Target, a DUF4188 domain-containing protein: MTEITEERVAAELEGDFVVFRIGMRVHRLWKVHKWFPIFRGMAKMLDELESDPDSGLLAYDTNLGIRNHEFVQYWESFEKLREYALDPEARHAPAMKWTNRIIEESDAVGIWHETYLVRGDEYETIYHNMPATGLGKAGTLHPATGLRKTATGRLGETGDTDGVASEHQ

Starting design, a 79-residue minibinder: MSFEELEALLNKYFGGDEKLVEFFLDLFKKAFENGSPKEREKIKSKFKEMIEFLKNNKKYREKLLREAAGFFDEIEEEE

Predicted starting complex, target first:
Amino acid sequence: MTEITEERVAAELEGDFVVFRIGMRVHRLWKVHKWFPIFRGMAKMLDELESDPDSGLLAYDTNLGIRNHEFVQYWESFEKLREYALDPEARHAPAMKWTNRIIEESDAVGIWHETYLVRGDEYETIYHNMPATGLGKAGTLHPATGLRKTATGRLGETGDTDGVASEHQ
Amino acid sequence: MSFEELEALLNKYFGGDEKLVEFFLDLFKKAFENGSPKEREKIKSKFKEMIEFLKNNKKYREKLLREAAGFFDEIEEEE
Repeated sequence: MTEITEERVAAELEGDFVVFRIGMRVHRLWKVHKWFPIFRGMAKMLDELESDPDSGLLAYDTNLGIRNHEFVQYWESFEKLREYALDPEARHAPAMKWTNRIIEESDAVGIWHETYLVRGDEYETIYHNMPATGLGKAGTLHPATGLRKTATGRLGETGDTDGVASEHQ
Repeated sequence: MSFEELEALLNKYFGGDEKLVEFFLDLFKKAFENGSPKEREKIKSKFKEMIEFLKNNKKYREKLLREAAGFFDEIEEEE
């Protein structure tokens, strides 16, 4: 049974970190021979990263659909993410070349990613009645009380608390 | 692998998930019919690999089941 935290909690991670979203869209579902190897390659890369305590991967979530599949990754640094992505001896390097060829040769599948460099003081999170999710798997969970009650407080904005608080009551 | 063999495997591993079985059978039929003769062997191979992956990876199977149920409902509403 998945463990649910019934109280409101906020996740905090010391220092800067990286959010890396990578995904695919299956344009032609019937072309399984084109898109399934890409999906399996992404799953294998995450298995590889999970097995390496020095990889720099802190946590990830998997969001699967019929056509759209996404892996949301939390990394300790961009340097670690780049080291993994550029390592020619990593198990995923042949899959990357094959993926690029498939994208160029067919309209069966698309691939995308987004990378966000997050400064330690420029985010906030809130989870209520949730299992460990996202940054909540990578960082430390704190009760959302006191200064953590509001998004402004979680962001550390001291000069604007009265305005925001009066709007929300 | 024949269509009958695929149906047997799907029912053996996923028989309690009728929408999932139906989803894969329809997908295989479409893939086999649209694929060239050369592509058909690759398609059969990748379907077998996909079924084995889902059999061995419950977390992915469970997520796909939820999406397959919603996918059919969404299509019906749009028509």

The site on the target comprises a loop bearing Leu29 and Trp30, a helical stretch from Val32 to Ala43, and a strand and loop running from Tyr60 to Arg67. It is largely hydrophobic, with several basic residues, and the binder meets it with helices 2, 3 and 4. Nothing here is measured: structures and binding effects alike are computed predictions. Each round mutates the running best, initially the starting design, and mutations are carried forward only where stated.

## Round 1

Binder methionine 50, which rests against target Val32 and Phe36, is mutated to phenylalanine. So edited, the binder is predicted to bind far less strongly. No reliable complex emerges; a rigid ring may not fit where flexible methionine does.

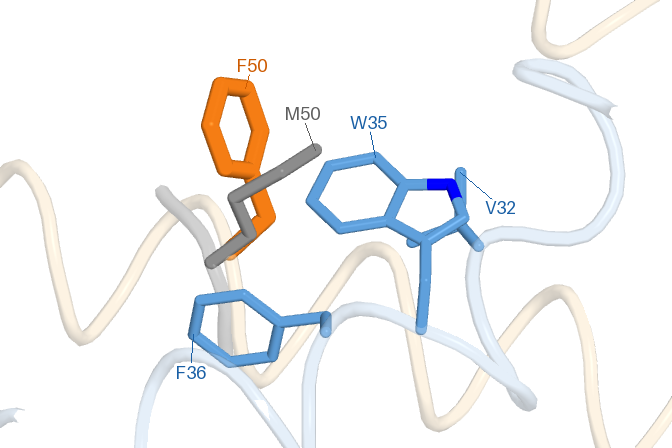
Methionine 50 to phenylalanine, overlaid on the earlier pose near target Val32 and Phe36, with the old side chain gray, the new orange and target residues blue. These views use one predicted model apiece and draw its polar contacts as dashes; the text follows the consensus of the predictions, so the two can differ.

## Round 2

The mutations are asparagine 34 to phenylalanine, phenylalanine 53 to leucine, tyrosine 60 to arginine and glutamate 67 to asparagine. The original residues touch, respectively, target Trp30; Phe36, Phe39 and Ala43; Phe39, Ala43, Thr62 and Leu64; and Leu64 through Ile66. The computed result is a large loss in binding relative to the running best. The variant cannot be placed with confidence. Removing two aromatic rings from a hydrophobic patch is a plausible cause, but no mutation is isolated.

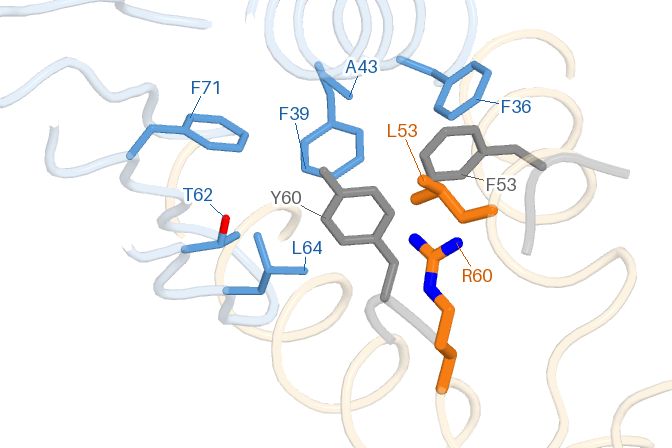
Tyrosine 60 to arginine and phenylalanine 53 to leucine, overlaid on the earlier pose near target Phe36, Phe39 and Leu64.

## Round 3

Asparagine 34, in binder helix 2 against target Trp30, is mutated to arginine. By prediction, this mutant should bind more avidly than the running best, and it is carried forward. Arg34 touches the same tryptophan, so the gain may reflect a longer side chain or a cation–π interaction with the ring.

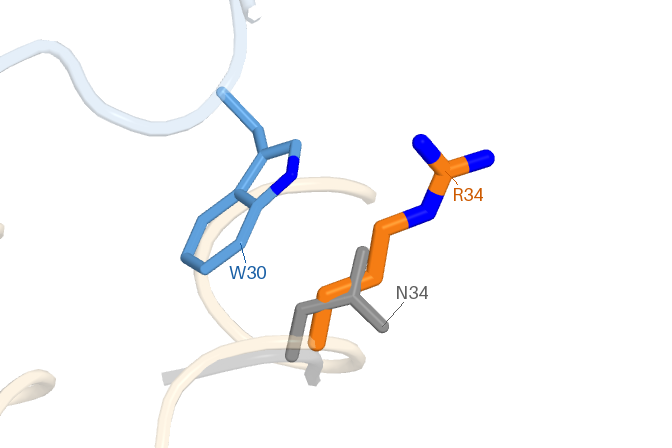
Asparagine 34 to arginine beside target Trp30.

## Round 4

Tyrosine 60, in binder helix 4 against target Phe39 and Ala43, is mutated to valine. The variant is expected to show much weaker binding than the running best. Its placement is uncertain; valine is probably too short to fill the ring's space.

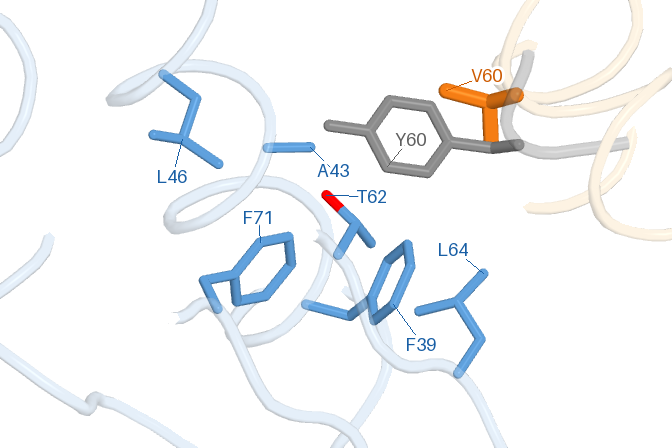
Tyrosine 60 to valine, overlaid on the earlier pose near target Phe39, Ala43 and Leu64.

## Round 5

This round combines lysine 42 to arginine, glutamate 49 to arginine, methionine 50 to phenylalanine and glutamate 67 to proline. Their existing target partners are, in order, His33; Arg40, through a salt bridge; Val32 and Phe36; and Gly65 and Ile66. Predicted binding worsens sharply, leaving no dependable pose. Phe50 could suffice, given round 1, though repulsion from target Arg40 and a proline within helix 4 may contribute.

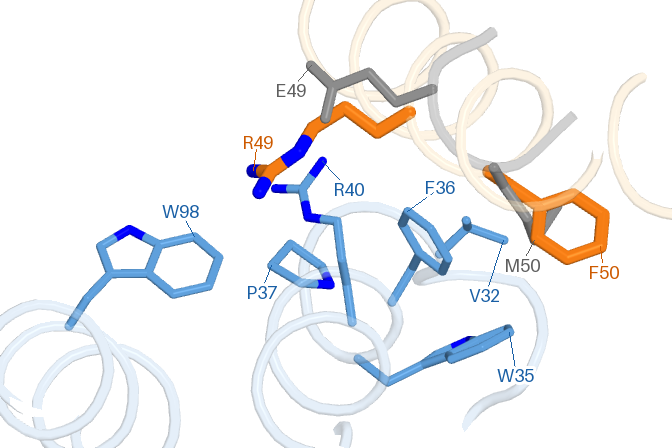
Methionine 50 to phenylalanine and glutamate 49 to arginine, overlaid on the earlier pose near target Val32, Phe36 and Arg40.

## Round 6

The mutations are arginine 34 to lysine, methionine 50 to leucine, phenylalanine 53 to tyrosine and tyrosine 60 to valine. Binder Arg34 lies on target Trp30, while the others cover target Val32, Phe36, Phe39, Arg40 and Ala43. With these changes, the binder is predicted to bind far less strongly. No trustworthy contacts are available. Val60 is already damaging alone, so the three conservative mutations cannot be judged.

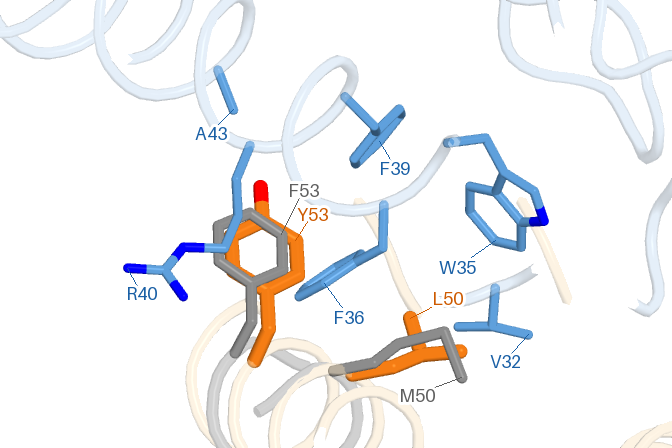
Phenylalanine 53 to tyrosine and methionine 50 to leucine near target Val32, Phe36 and Phe39.

## Round 7

Glutamate 67, in binder helix 4 against target Gly65 and Ile66, is mutated to arginine. The computed result is approximate parity in binding with the running best, which is retained. Arg67 still touches target Ile66, suggesting that charge matters little here.

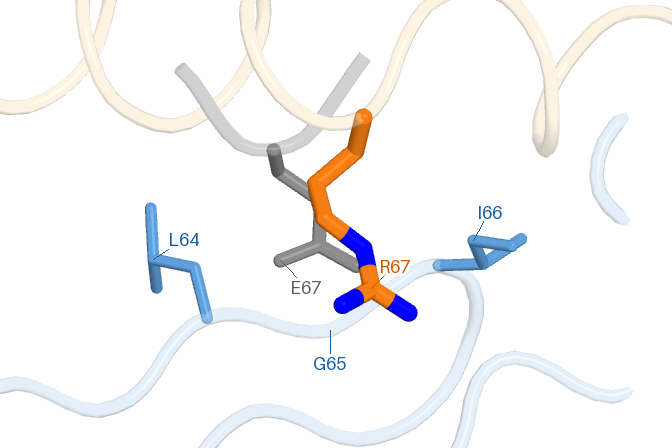
Glutamate 67 to arginine near target Leu64, Gly65 and Ile66.

## Round 8

Lysine 46 to threonine is paired with glutamate 79 to aspartate. Binder Lys46, in helix 3, touches target Val32, His33 and Pro37 and approaches the like-charged Arg40; terminal Glu79 has no lasting contact. The modelled mutant should bind more avidly than the running best, and both mutations are kept.

Thr46 meets target Val32, His33 and Phe36, while Asp79 stays unengaged. Binder Glu39 gains a hydrogen bond to target His33, and binder Ile43 leaves target Trp30. Relief of charge repulsion is a likely explanation, although neither mutation is tested alone.

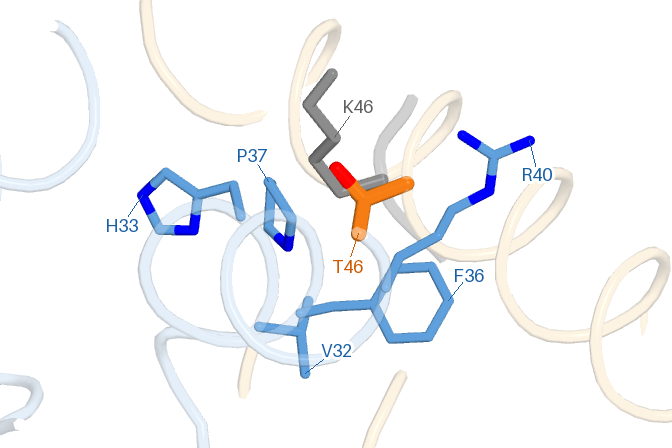
Lysine 46 to threonine near target Val32, His33, Phe36 and Arg40.

## Round 9

The mutations are glycine 15 to proline, alanine 31 to asparagine, tyrosine 60 to valine and phenylalanine 71 to tyrosine. Binder Gly15 has no regular partner; the others touch, respectively, target Trp30; Phe39, Ala43, Thr62 and Leu64; and Leu29 and Ile66. The variant is expected to show far weaker binding than the running best.

Asn31 only grazes target Trp30, Val60 loses target Ala43 and Thr62, and Tyr71 loses target Ile66. Hydrogen bonds to target His33 and target Tyr60 disappear, while binder Glu78 gains links to target Arg25 and Arg28. Val60 is again a suspect.

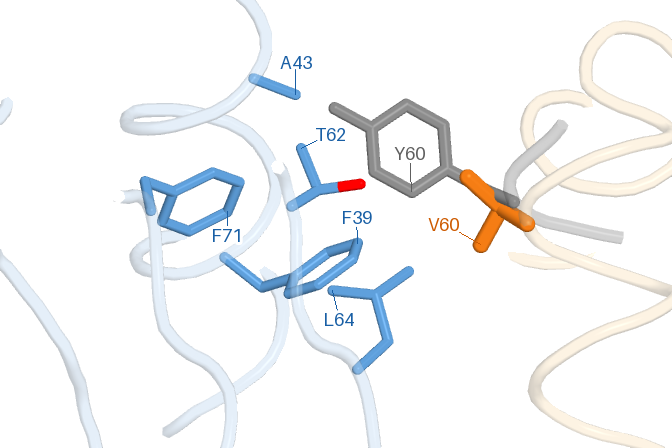
Tyrosine 60 to valine near target Phe39, Ala43, Thr62 and Leu64.

## Round 10

This round combines glutamate 39 to glutamine, phenylalanine 53 to serine, phenylalanine 71 to methionine and glutamate 74 to lysine. Their existing target partners are, in order, His33, by hydrogen bond; Phe36, Phe39, Arg40 and Ala43; Leu29 and Ile66; and Ile66 plus a salt-bridged Arg67. Predicted binding worsens greatly.

Ser53 scarcely reaches target Phe36, and Met71 retains only target Ile66. Gln39 touches target His33 without the hydrogen bond, and Lys74 trades the salt bridge for a backbone hydrogen bond. Binder Tyr60 also leaves target Phe39. Lost aromatic packing may dominate, but the effects are inseparable.

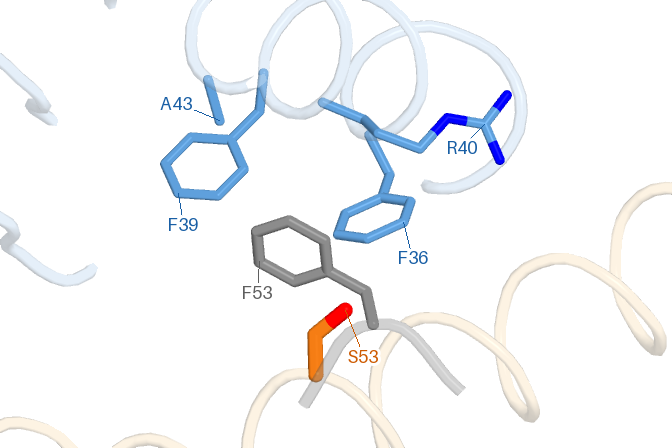
Phenylalanine 53 to serine near target Phe36, Phe39, Arg40 and Ala43.

## Round 11

Lysine 42, in binder helix 3 against target His33, is mutated to histidine. So edited, the binder is predicted to bind about as strongly, and lysine stays. His42 keeps the contact, which apparently does not require lysine.

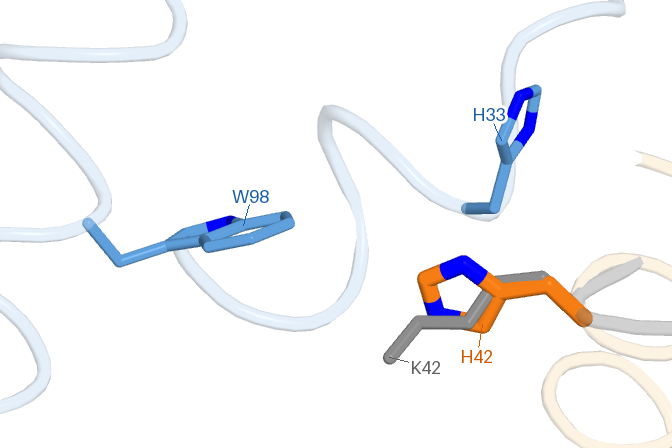
Lysine 42 to histidine near target His33 and Trp98.

## Round 12

Glutamate 39 to aspartate accompanies phenylalanine 71 to histidine. The glutamate hydrogen-bonds to target His33, and the phenylalanine lies against target Leu29 and Ile66. Computed binding is roughly level with the running best, and neither mutation is kept. Asp39 merely touches target His33, and His71 just brushes target Ile66, which binder Glu67 now contacts. The lost interactions seem dispensable in this setting.

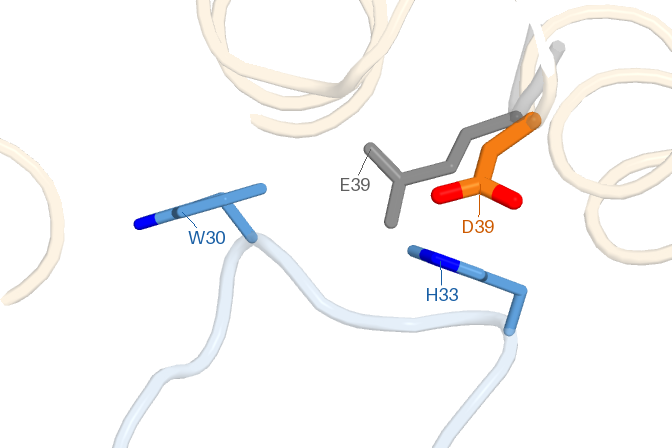
Glutamate 39 to aspartate near target Trp30 and His33.

## Round 13

Threonine 46 to alanine is paired with isoleucine 75 to leucine. The threonine touches target Val32, His33 and Phe36, and the isoleucine target Leu29. The modelled mutant should bind much as the running best does, and is set aside. Ala46 loses target Phe36, and Leu75 hardly meets target Leu29. This supports the idea that removing lysine at position 46 matters more than adding threonine.

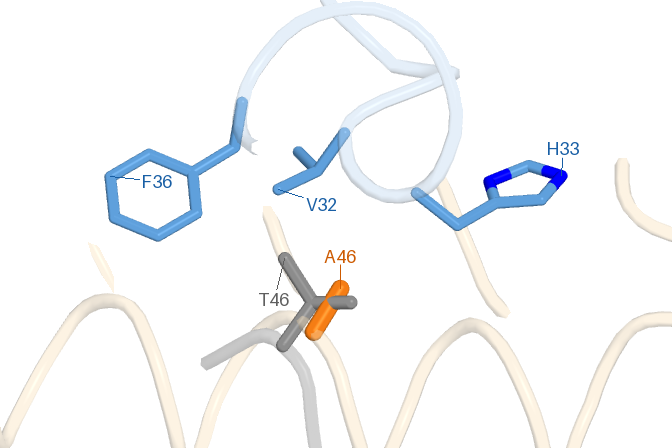
Threonine 46 to alanine near target Val32, His33 and Phe36.

## Round 14

Phenylalanine 47, in binder helix 3 against target Val32, is mutated to tyrosine. The variant is expected to show much weaker binding than the running best. Tyr47 still touches target Val32, so the contacts do not explain the loss. The added hydroxyl may be buried without a partner.

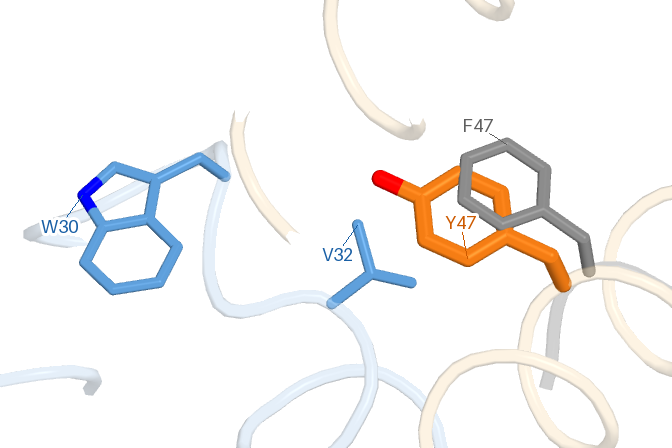
Phenylalanine 47 to tyrosine near target Trp30 and Val32.

## Round 15

The mutations are phenylalanine 24 to isoleucine, serine 45 to lysine, lysine 63 to alanine and glutamate 78 to aspartate. The first two positions lack persistent target contacts. Binder Lys63 touches target Thr62 and Leu64, hydrogen-bonding to the former's backbone. Binder Glu78, in the tail, touches target Arg28 and Leu29, hydrogen-bonds to the latter's backbone and forms a salt bridge with target Arg67. Predicted binding improves, and all four mutations are kept.

Asp78 preserves the glutamate's interactions and adds a hydrogen bond to the backbone of target Trp30. Ala63 retains only target Leu64, while Ile24 and Lys45 remain unengaged. Binder Glu67 gains target Ile66, whereas binder Ala31 and Met50 lose target Trp30 and Val32, respectively. The shorter acid may suit the target loop better, but its contribution is not isolated.

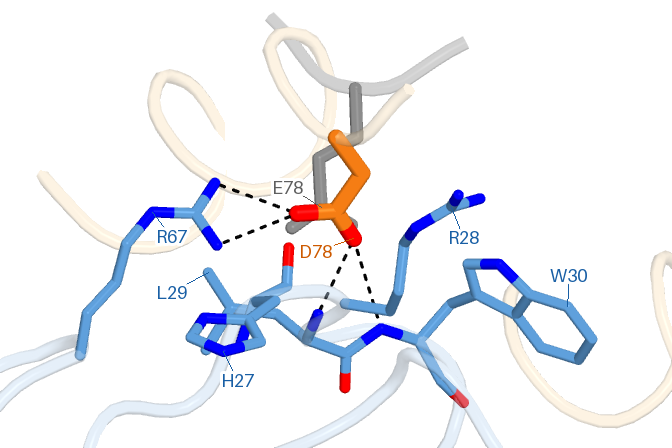
Glutamate 78 to aspartate near target Arg28, Leu29, Trp30 and Arg67.

## Final design

The best design combines the mutations of rounds 3, 8 and 15. Its interface is confidently modelled, and it is predicted to bind far better than the start.

Final sequence: MSFEELEALLNKYFGGDEKLVEFILDLFKKAFERGSPKEREKIKKTFKEMIEFLKNNKKYREALLREAAGFFDEIEEDD

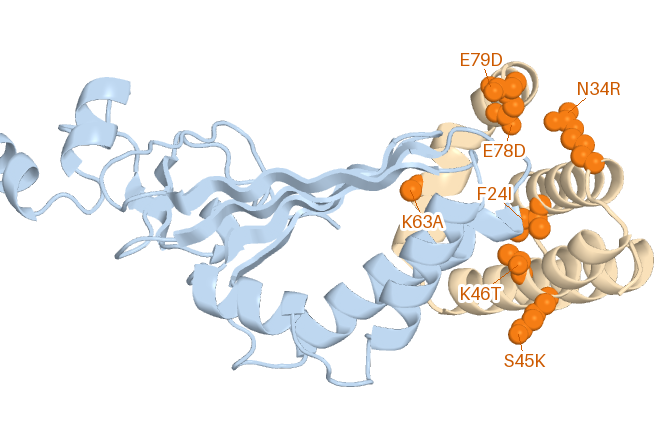
The final complex, with the target pale blue, the binder pale orange and side chains that differ from the start as orange spheres.

## What the predictions favor

The predictions favor a hydrophobic center on the binder: Phe47 on target Val32, flexible Met50 on target Phe36, and aromatic Phe53 and Tyr60 over target Phe39 and Ala43. Around it, they favor arginine at binder position 34 against target Trp30, a small neutral residue at 46, and aspartate at 78 for the target's loop backbone and Arg67. The evidence for positions 46, 53 and 78 comes only from combined mutations.

Binder positions 39, 42, 67, 71 and 75 tolerate some substitution. The clearest changes to avoid, each alone causing a large predicted loss, are a hydroxyl on the ring at 47, phenylalanine at 50 and shortening tyrosine 60 to valine.